Mutations in a minibinder against a RimJ/RimL family N-acetyltransferase

The target was a RimJ/RimL family protein N-acetyltransferase from Pseudonocardiaceae, and the binder was a helical miniprotein of 69 residues.

Target sequence: MIVLRKVDDAAVERLLDLAVADADPADVMPPGWTADRPDEFRDFYRGFQDDAYEIVRDDRTVGMIRLTAEGETGIWVARRARGDGVGLAALRRVIEQAPRRGVTTIVADTTTGNTAALTVLRKAGATLDVDGARVLARITVPVGTVPAESPPDSPEPPPTRLDGGVGT

Starting binder: MTVLEKKLLRWTKMFLKYEGGDPDDLEELEFRFKEAVAKGKSYSELWDFLDEFASKFSPDFADQMQNQF

The predicted pose of the binder on its target:
């Protein structure tokens, strides 16, 4: 089961450990990062804490997905967790949370050669606009009221009580 | 600027910081990028500008930035 957990300082350390152990450096943050630059990783993800989520599978951190207030999304997944539907599951969770962030359109960019990303985006319902080697993806978030947090008689799920969903 | 244009600028500024760009380099990048946006350059043309600008610091900019999804 895939759960998104908002990144805090402890999560940054878990993501760093995961990135060092089992990720491709180029996927993790802006180009130029290597495992011997942990402070650059920390600085990067501390600047993202309002927008970033750990991807948790079976109580283990397996990657990161972001959703900014303006609707930009991006993801990386640890090598051992790839090919198991983690990316699509995480993106579907982000789409579910988008109304709470006031996000009506999710956008992402990738390349014509990134077939894994293109597959995930298509399965999530994205419209793809090709511009040369670039692919701009757009997902229209279903119009409607903010979803109920949980069934009325159960405890609230921890990550769904964010202060988003009121519009900008 | 669009959401993706803002991302490109922000991430390219981070790339330059890691590859040795100074505050003057970052200010020049931002000015010229915003100028290109105001002139109506396409997303692909903006990427071409960024790749040309950033290649002074590292030749692999475009490939590295594309792997983030």
């Amino acid at each position: 089961m895939i759960v998104l957990r908002k990144v805090d300082d402890a999560a940054v350390e878990r993501l760093l450990d995961l990135a060092v152990a089992d990720a491709d450096p180029a996927d993790v943050m802006p180009p130029g990062w290597t495992a011997d630059r942990p402070d650059e990783f920390r600085d990067f993800y501390r600047g993202f804490q309002d927008d970033a989520y750990e991807i948790v599978r079976d109580d283990r951190t397996v990657g990161m997905i972001r959703l900014t207030a303006e609707g930009e999304t991006g993801i990386w997944v640890a090598r051992r967790a790839r090919g198991d539907g983690v990316g699509l599951a995480a993106l579907r969770r982000v789409i579910e949370q988008a109304p709470r962030r006031g996000v009506t359109t999710i956008v992402a960019d990738t390349t014509t050669g990134n077939t894994a990303a293109l597959t995930v985006l298509r399965k999530a319902g994205a419209t793809l606009d090709v511009d040369g080697a670039r692919v701009l993806a757009r997902i229209t978030v279903p119009v409607g009221t903010v979803p109920a947090e949980s069934p009325p008689d159960s405890p609230e799920p921890p990550p769904t009580r964010l202060d988003g969903g009121v519009g900008t | 600027m669009t959401v993706l244009e803002k991302k490109l600028l922000r991430w390219t500024k981070m790339f330059l910081k890691y590859e040795g760009g100074d505050p003057d380099d970052l200010e020049e990048l931002e000015f010229r990028f915003k100028e290109a946006v105001a002139k109506g350059k396409s997303y692909s043309e903006l990427w071409d500008f960024l790749d040309e600008f950033a290649s002074k610091f590292s030749p692999d900019f475009a490939d590295q930035m594309q792997n983030q999804f």

The site on the target included a loop from M29 to W33, with E40 and F44 nearby, and a strand surface where V107 and L136 lay among charged residues such as E72, D109 and R134. It also took in a hydrophobic patch around I75 and A117. The binder's helix 1 ran from the strands to the loop, helix 3 rested on the strands, and the C-terminal tail reached the patch. All structures and binding effects here were computed, and however plausible, none was measured. Each variant was made from the best design so far, called the working design, and compared with it.

E19V, in helix 1, was predicted to be neutral and was not kept. Both glutamate and valine only grazed the target's G32, so the position seemed to contribute little in this pose.

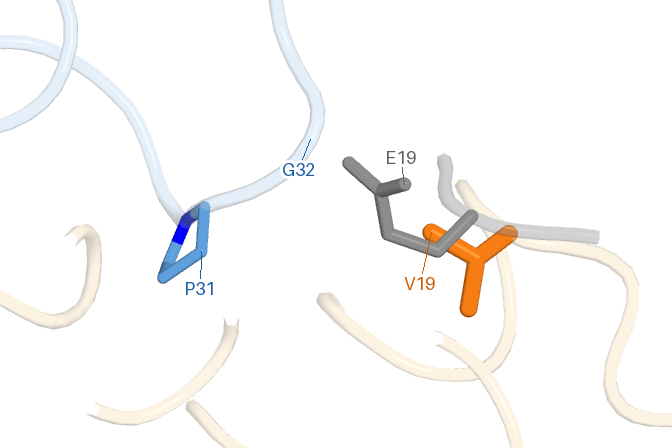
E19V beside the target's P31 and G32, with the old side chain gray, the new one orange and target residues blue. Here and below, any dashes link polar atoms that lie close in one sampled model; the text counts only contacts that most of the models share.

With M14G+Y18E+Q66L, computed binding went down sharply. In helix 1, M14 had rested against the target's P30 and F44 and Y18 against its E40, while Q66 in the tail met its T111. The variant could not be placed reliably. Glycine removed a nonpolar side chain and glutamate may have repelled E40, but neither effect was isolated.

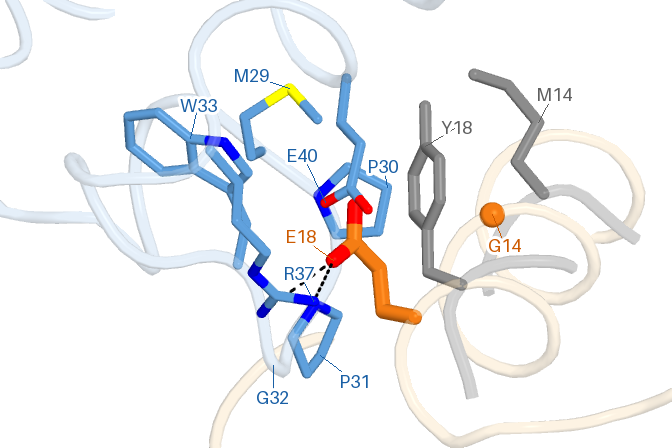
Y18E and M14G with the target's M29 to W33 loop, R37 and E40.

M14V+Y43R+F69E was much less likely to bind, by the model, and gave no trustworthy pose. Y43 in helix 3 had lain against the target's D109, R134 and L136, and the terminal F69 against its I75, A108, A117 and L121. Charges in place of both rings probably suited these surfaces poorly, though shortening the binder's M14 may also have mattered.

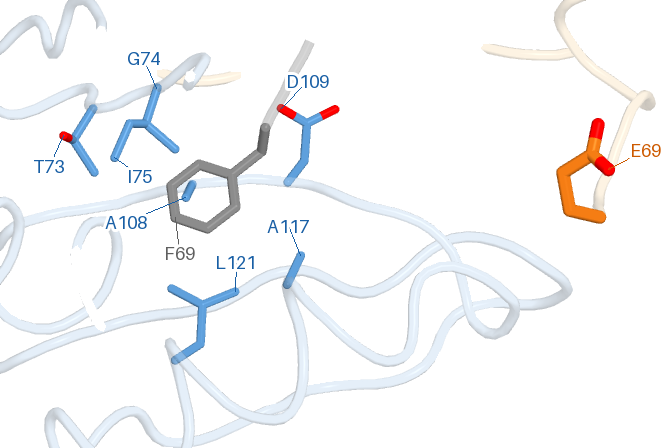
F69E, with the variant laid onto the earlier design's pose, among the target's I75, A108, A117 and L121.

L4E+W47Y+Q66Y was predicted to be severely damaging. L4 in helix 1 had covered the target's V107, A108, D109 and L136, and W47 in helix 3 had leaned on its R134. No dependable pose emerged. Glutamate on a largely nonpolar surface, next to an aspartate, was a plausible cause, but the other mutations could not be excluded.

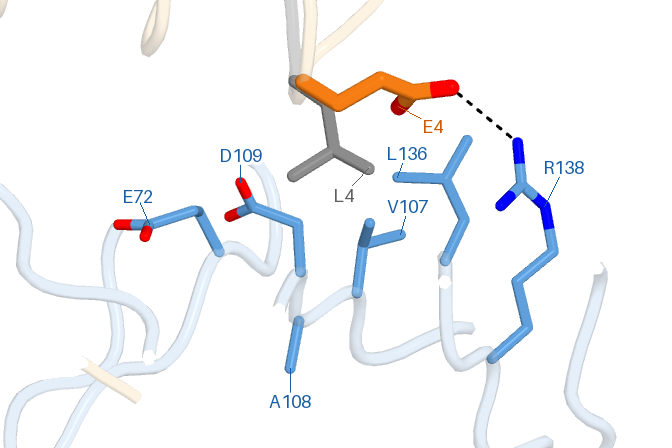
L4E near the target's V107, A108, D109 and L136.

Y43F was expected to enhance affinity, and it became the working design. Removing the hydroxyl cost a hydrogen bond to the target's D109, but the ring stayed against D109, R134 and L136. The binder's F43 backbone and neighboring S42 both gained hydrogen bonds to the target's D131. The ring therefore seemed the useful part of tyrosine, perhaps seating better without its hydroxyl.

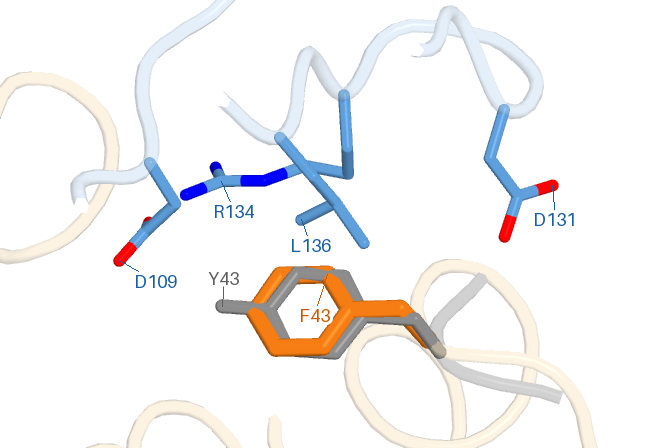
Y43F with the target's D109, D131, R134 and L136.

Computed binding fell steeply with F43Q. Glutamine gave up the ring's contacts with the target's D109, R134 and L136 and only brushed D131. The binder's L4 also came away from the target's V107 and A108, suggesting that the ring helped hold both helices against the strands.

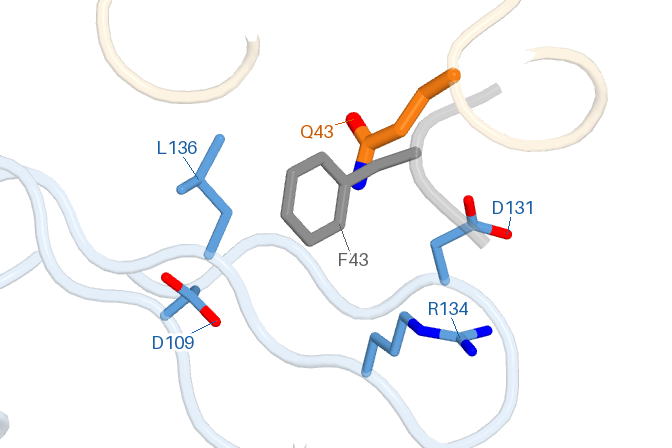
F43Q beside the target's D109, D131, R134 and L136.

E19K+F43N was predicted to be deleterious. In the working design, E19 formed a salt bridge with the target's R37, whereas lysine lay against its G32. Asparagine scarcely reached the target's D131 and L136, and the binder's L4 again left the target's V107 and A108. The resemblance to F43Q pointed to the missing ring, although the charge reversal may have contributed.

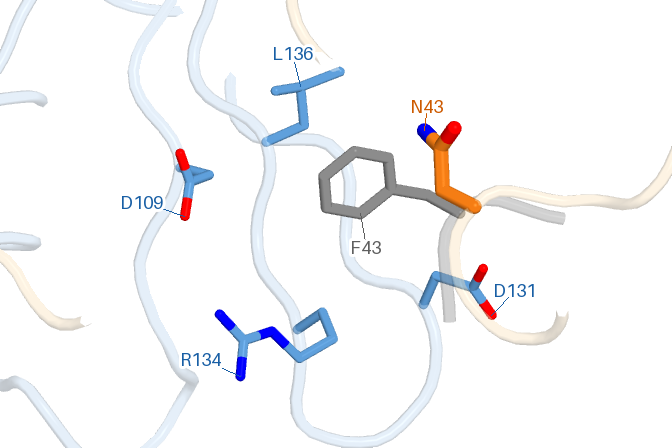
F43N near the target's D109, D131, R134 and L136.

V3L, near the start of helix 1, was expected to reduce affinity. Leucine kept valine's contacts with the target's E70, E72 and V107 and added G71, so the contacts did not explain the decline.

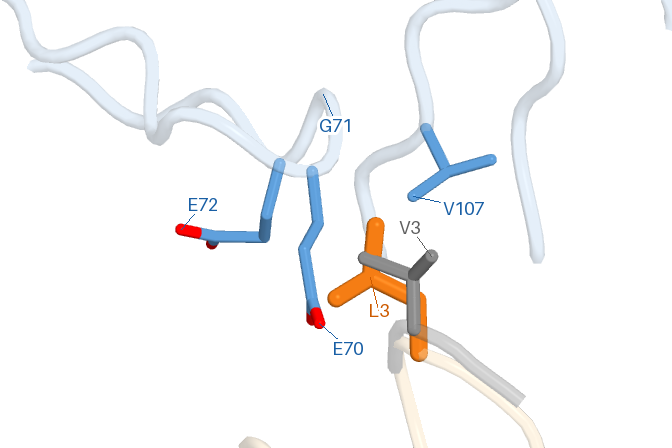
V3L with the target's E70, G71, E72 and V107.

Y18F+W47F was predicted to be advantageous, and both mutations were carried forward. Where Y18 had touched the target's E40, F18 also spread over P30, P31, G32, W33 and R37, with a backbone hydrogen bond to R37. The binder's E19 lost its salt bridge, while F47 kept tryptophan's contact with the target's R134. A less polar ring nestling into the loop was a likely source of the gain, but neither mutation was tried alone.

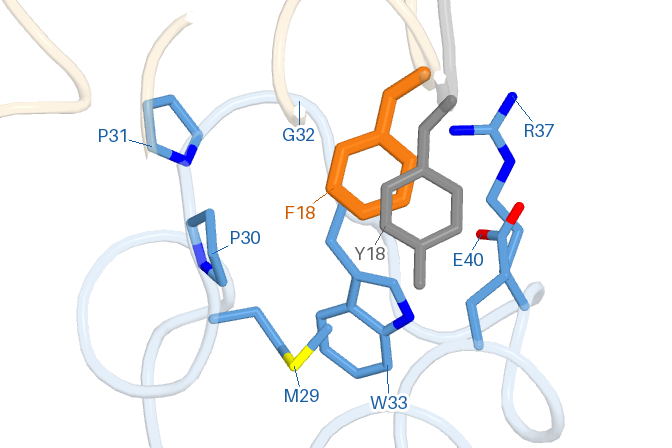
Y18F beside the target's M29 to W33 loop, R37 and E40.

F69V made the design less likely to bind, by the model. F69 had contacted the target's T73, I75, L91, A108, A117, V120 and L121, with a hydrogen bond between its backbone and that of I75. Valine lost that bond and reached only I75 and A117. Being nonpolar was apparently insufficient without the bulk to cover the patch.

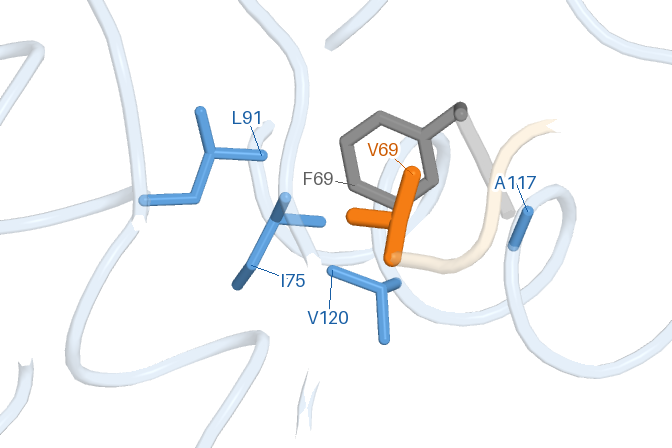
F69V, with the old binder laid onto the new pose, near the target's I75, L91, A117 and V120.

For M65V, in the tail, computed binding went down. Methionine and valine both touched the target's P31, leaving no clear explanation in the contacts.

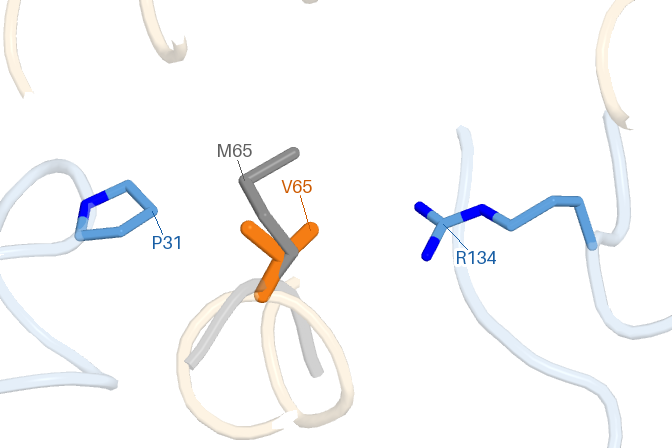
M65V with the target's P31 and R134.

W11D+Q64N+Q66N was predicted to be beneficial and became the working design. W11 in helix 1 had contacted the target's P30, P31, F44 and R66, of which aspartate kept only P31. In the tail, N64 left the target's P31 but retained the contact with its A26 and the hydrogen bond to its G32 backbone, and position 66 remained peripheral. The salt bridge to the target's E72 passed from the binder's K7 to R10. These contacts did not readily explain the gain, and no single mutation could be credited.

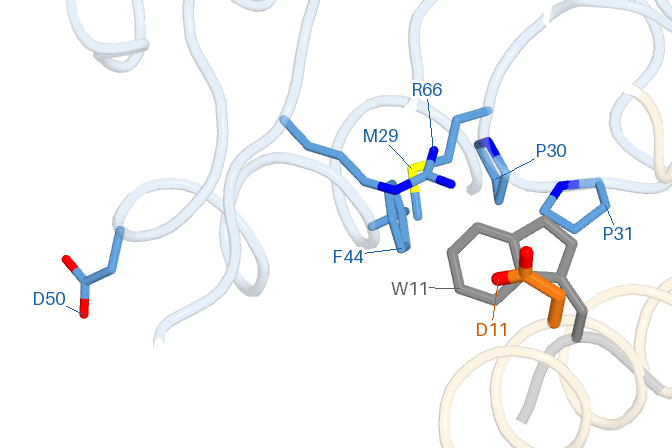
W11D near the target's P30, P31, F44 and R66.

F18W was expected to reduce affinity greatly. Tryptophan still lay along the target's loop and reached M29, but it lost both the contact and the backbone hydrogen bond with R37. The pose shifted, the binder's D11 and M14 left the target's P31, and the binder's N64 lost its hydrogen bond. The larger ring probably could not fit without displacing its neighbors.

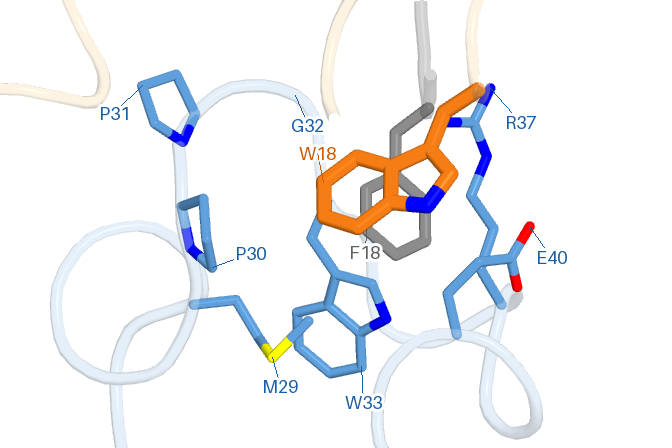
F18W with the target's M29 to W33 loop, R37 and E40.

N64V was predicted to be tolerated, with about the same computed binding, so the working design was unchanged. Valine exchanged the contact with the target's A26 and the hydrogen bond to its G32 for contact with its P31. The binder's F18 and M65 also met that proline, perhaps offsetting losses that included the bond from the binder's N67 to the target's D109 backbone.

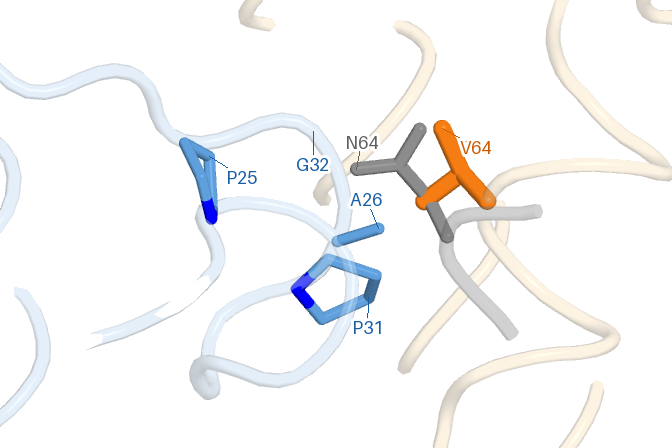
N64V beside the target's P25, A26, P31 and G32.

By the model, L4Y+M14R+N64L was far less likely to bind. Y4 kept most of leucine's strand contacts and hydrogen-bonded to the backbone of the target's A137. R14 held the target's F44 and added F48 but left M29 and P31, while L64 lost the bond to the target's G32. The binder's F18 also withdrew from the target's G32 and W33, so a loosened hold on the loop was a plausible cause.

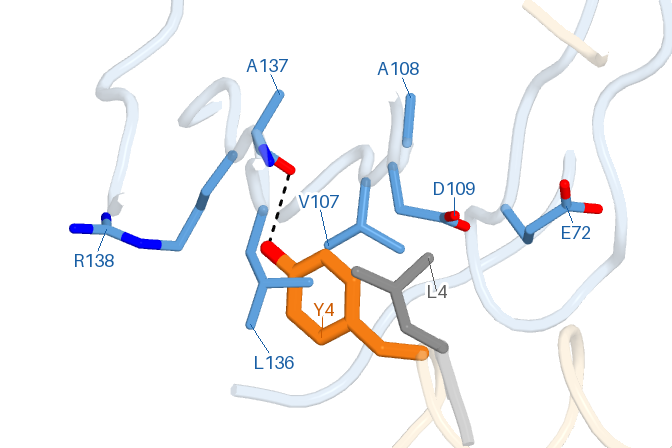
L4Y near the target's V107, A108, D109, L136 and A137.

K7N+F43K was predicted to be strongly deleterious and had no reliable pose. K7 in helix 1, though close to the target's positive R66, had touched its E72 and formed a salt bridge with its D109. Removing that bridge together with the binder's F43 ring probably left both helices poorly anchored on the strands.

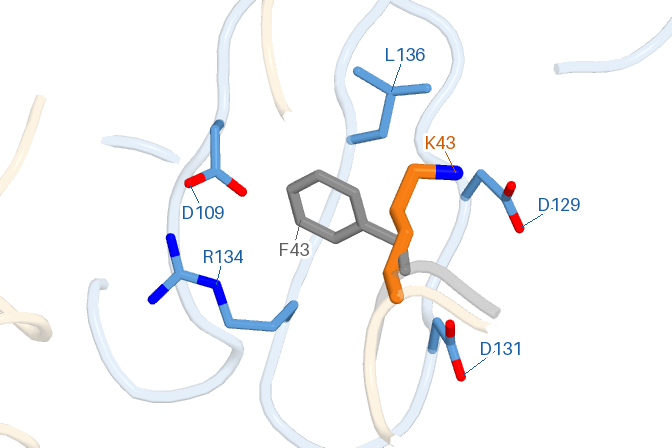
F43K with the target's D109, D129, D131, R134 and L136.

Computed binding dropped markedly with K6R+M14V+N67L. R6 preserved the salt bridge to the target's E70. L67 traded a hydrogen bond to the target's D109 backbone for contact with its I75 and L121, possibly crowding the binder's F69, which left the target's L91. V14 kept the target's F44 but no longer reached M29 or P31. Either disturbance might have accounted for the loss.

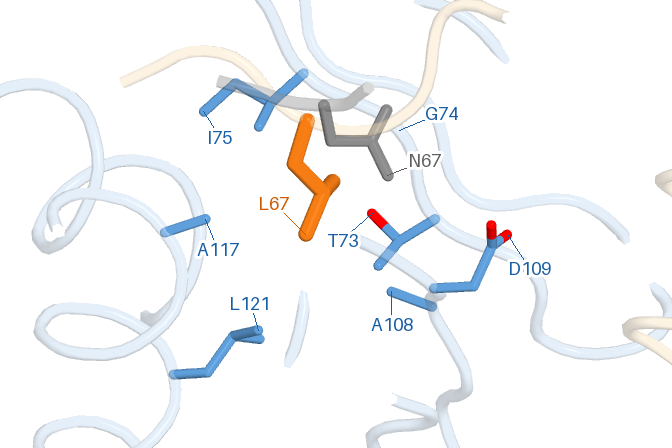
N67L among the target's G74, I75, D109 and L121.

The best design overall combined W11D+Y18F+Y43F+W47F+Q64N+Q66N and was predicted to bind far better than the start, with a confidently modelled interface.

Final binder: MTVLEKKLLRDTKMFLKFEGGDPDDLEELEFRFKEAVAKGKSFSELFDFLDEFASKFSPDFADNMNNQF

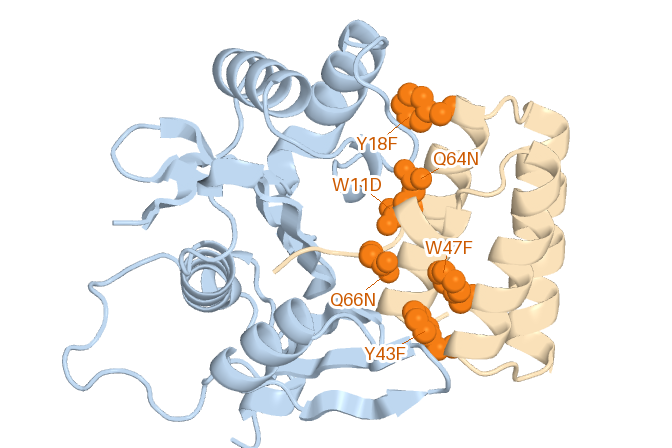
The final complex, with the target pale blue, the binder pale orange and side chains that differ from the start as orange spheres.

The predictions favored a binder with phenylalanine on each part of the site: F18 along the target's P30 to W33 loop, F43 against its D109, R134 and L136, and F69 on its I75 patch. Nonpolar V3, L4 and F47 added support on the target's strands, as did M14 and F15 at its loop. Around them, the binder's basic K6, K7 and R10 paired with the target's E70, D109 and E72, respectively, and the binder's S42 and S44 hydrogen-bonded to the target's D131. Polar N67 and Q68 tied down the tail, while position 64 accepted asparagine or valine and position 11 did not require a ring.

The predictions disfavored polar or charged replacements for the binder's F43, enlarging F18 to tryptophan and shrinking F69 to valine, along with V3L and M65V. Every variant that replaced L4 or M14 also had much lower computed binding, though always in combination with other mutations, so the case for keeping those residues was less certain.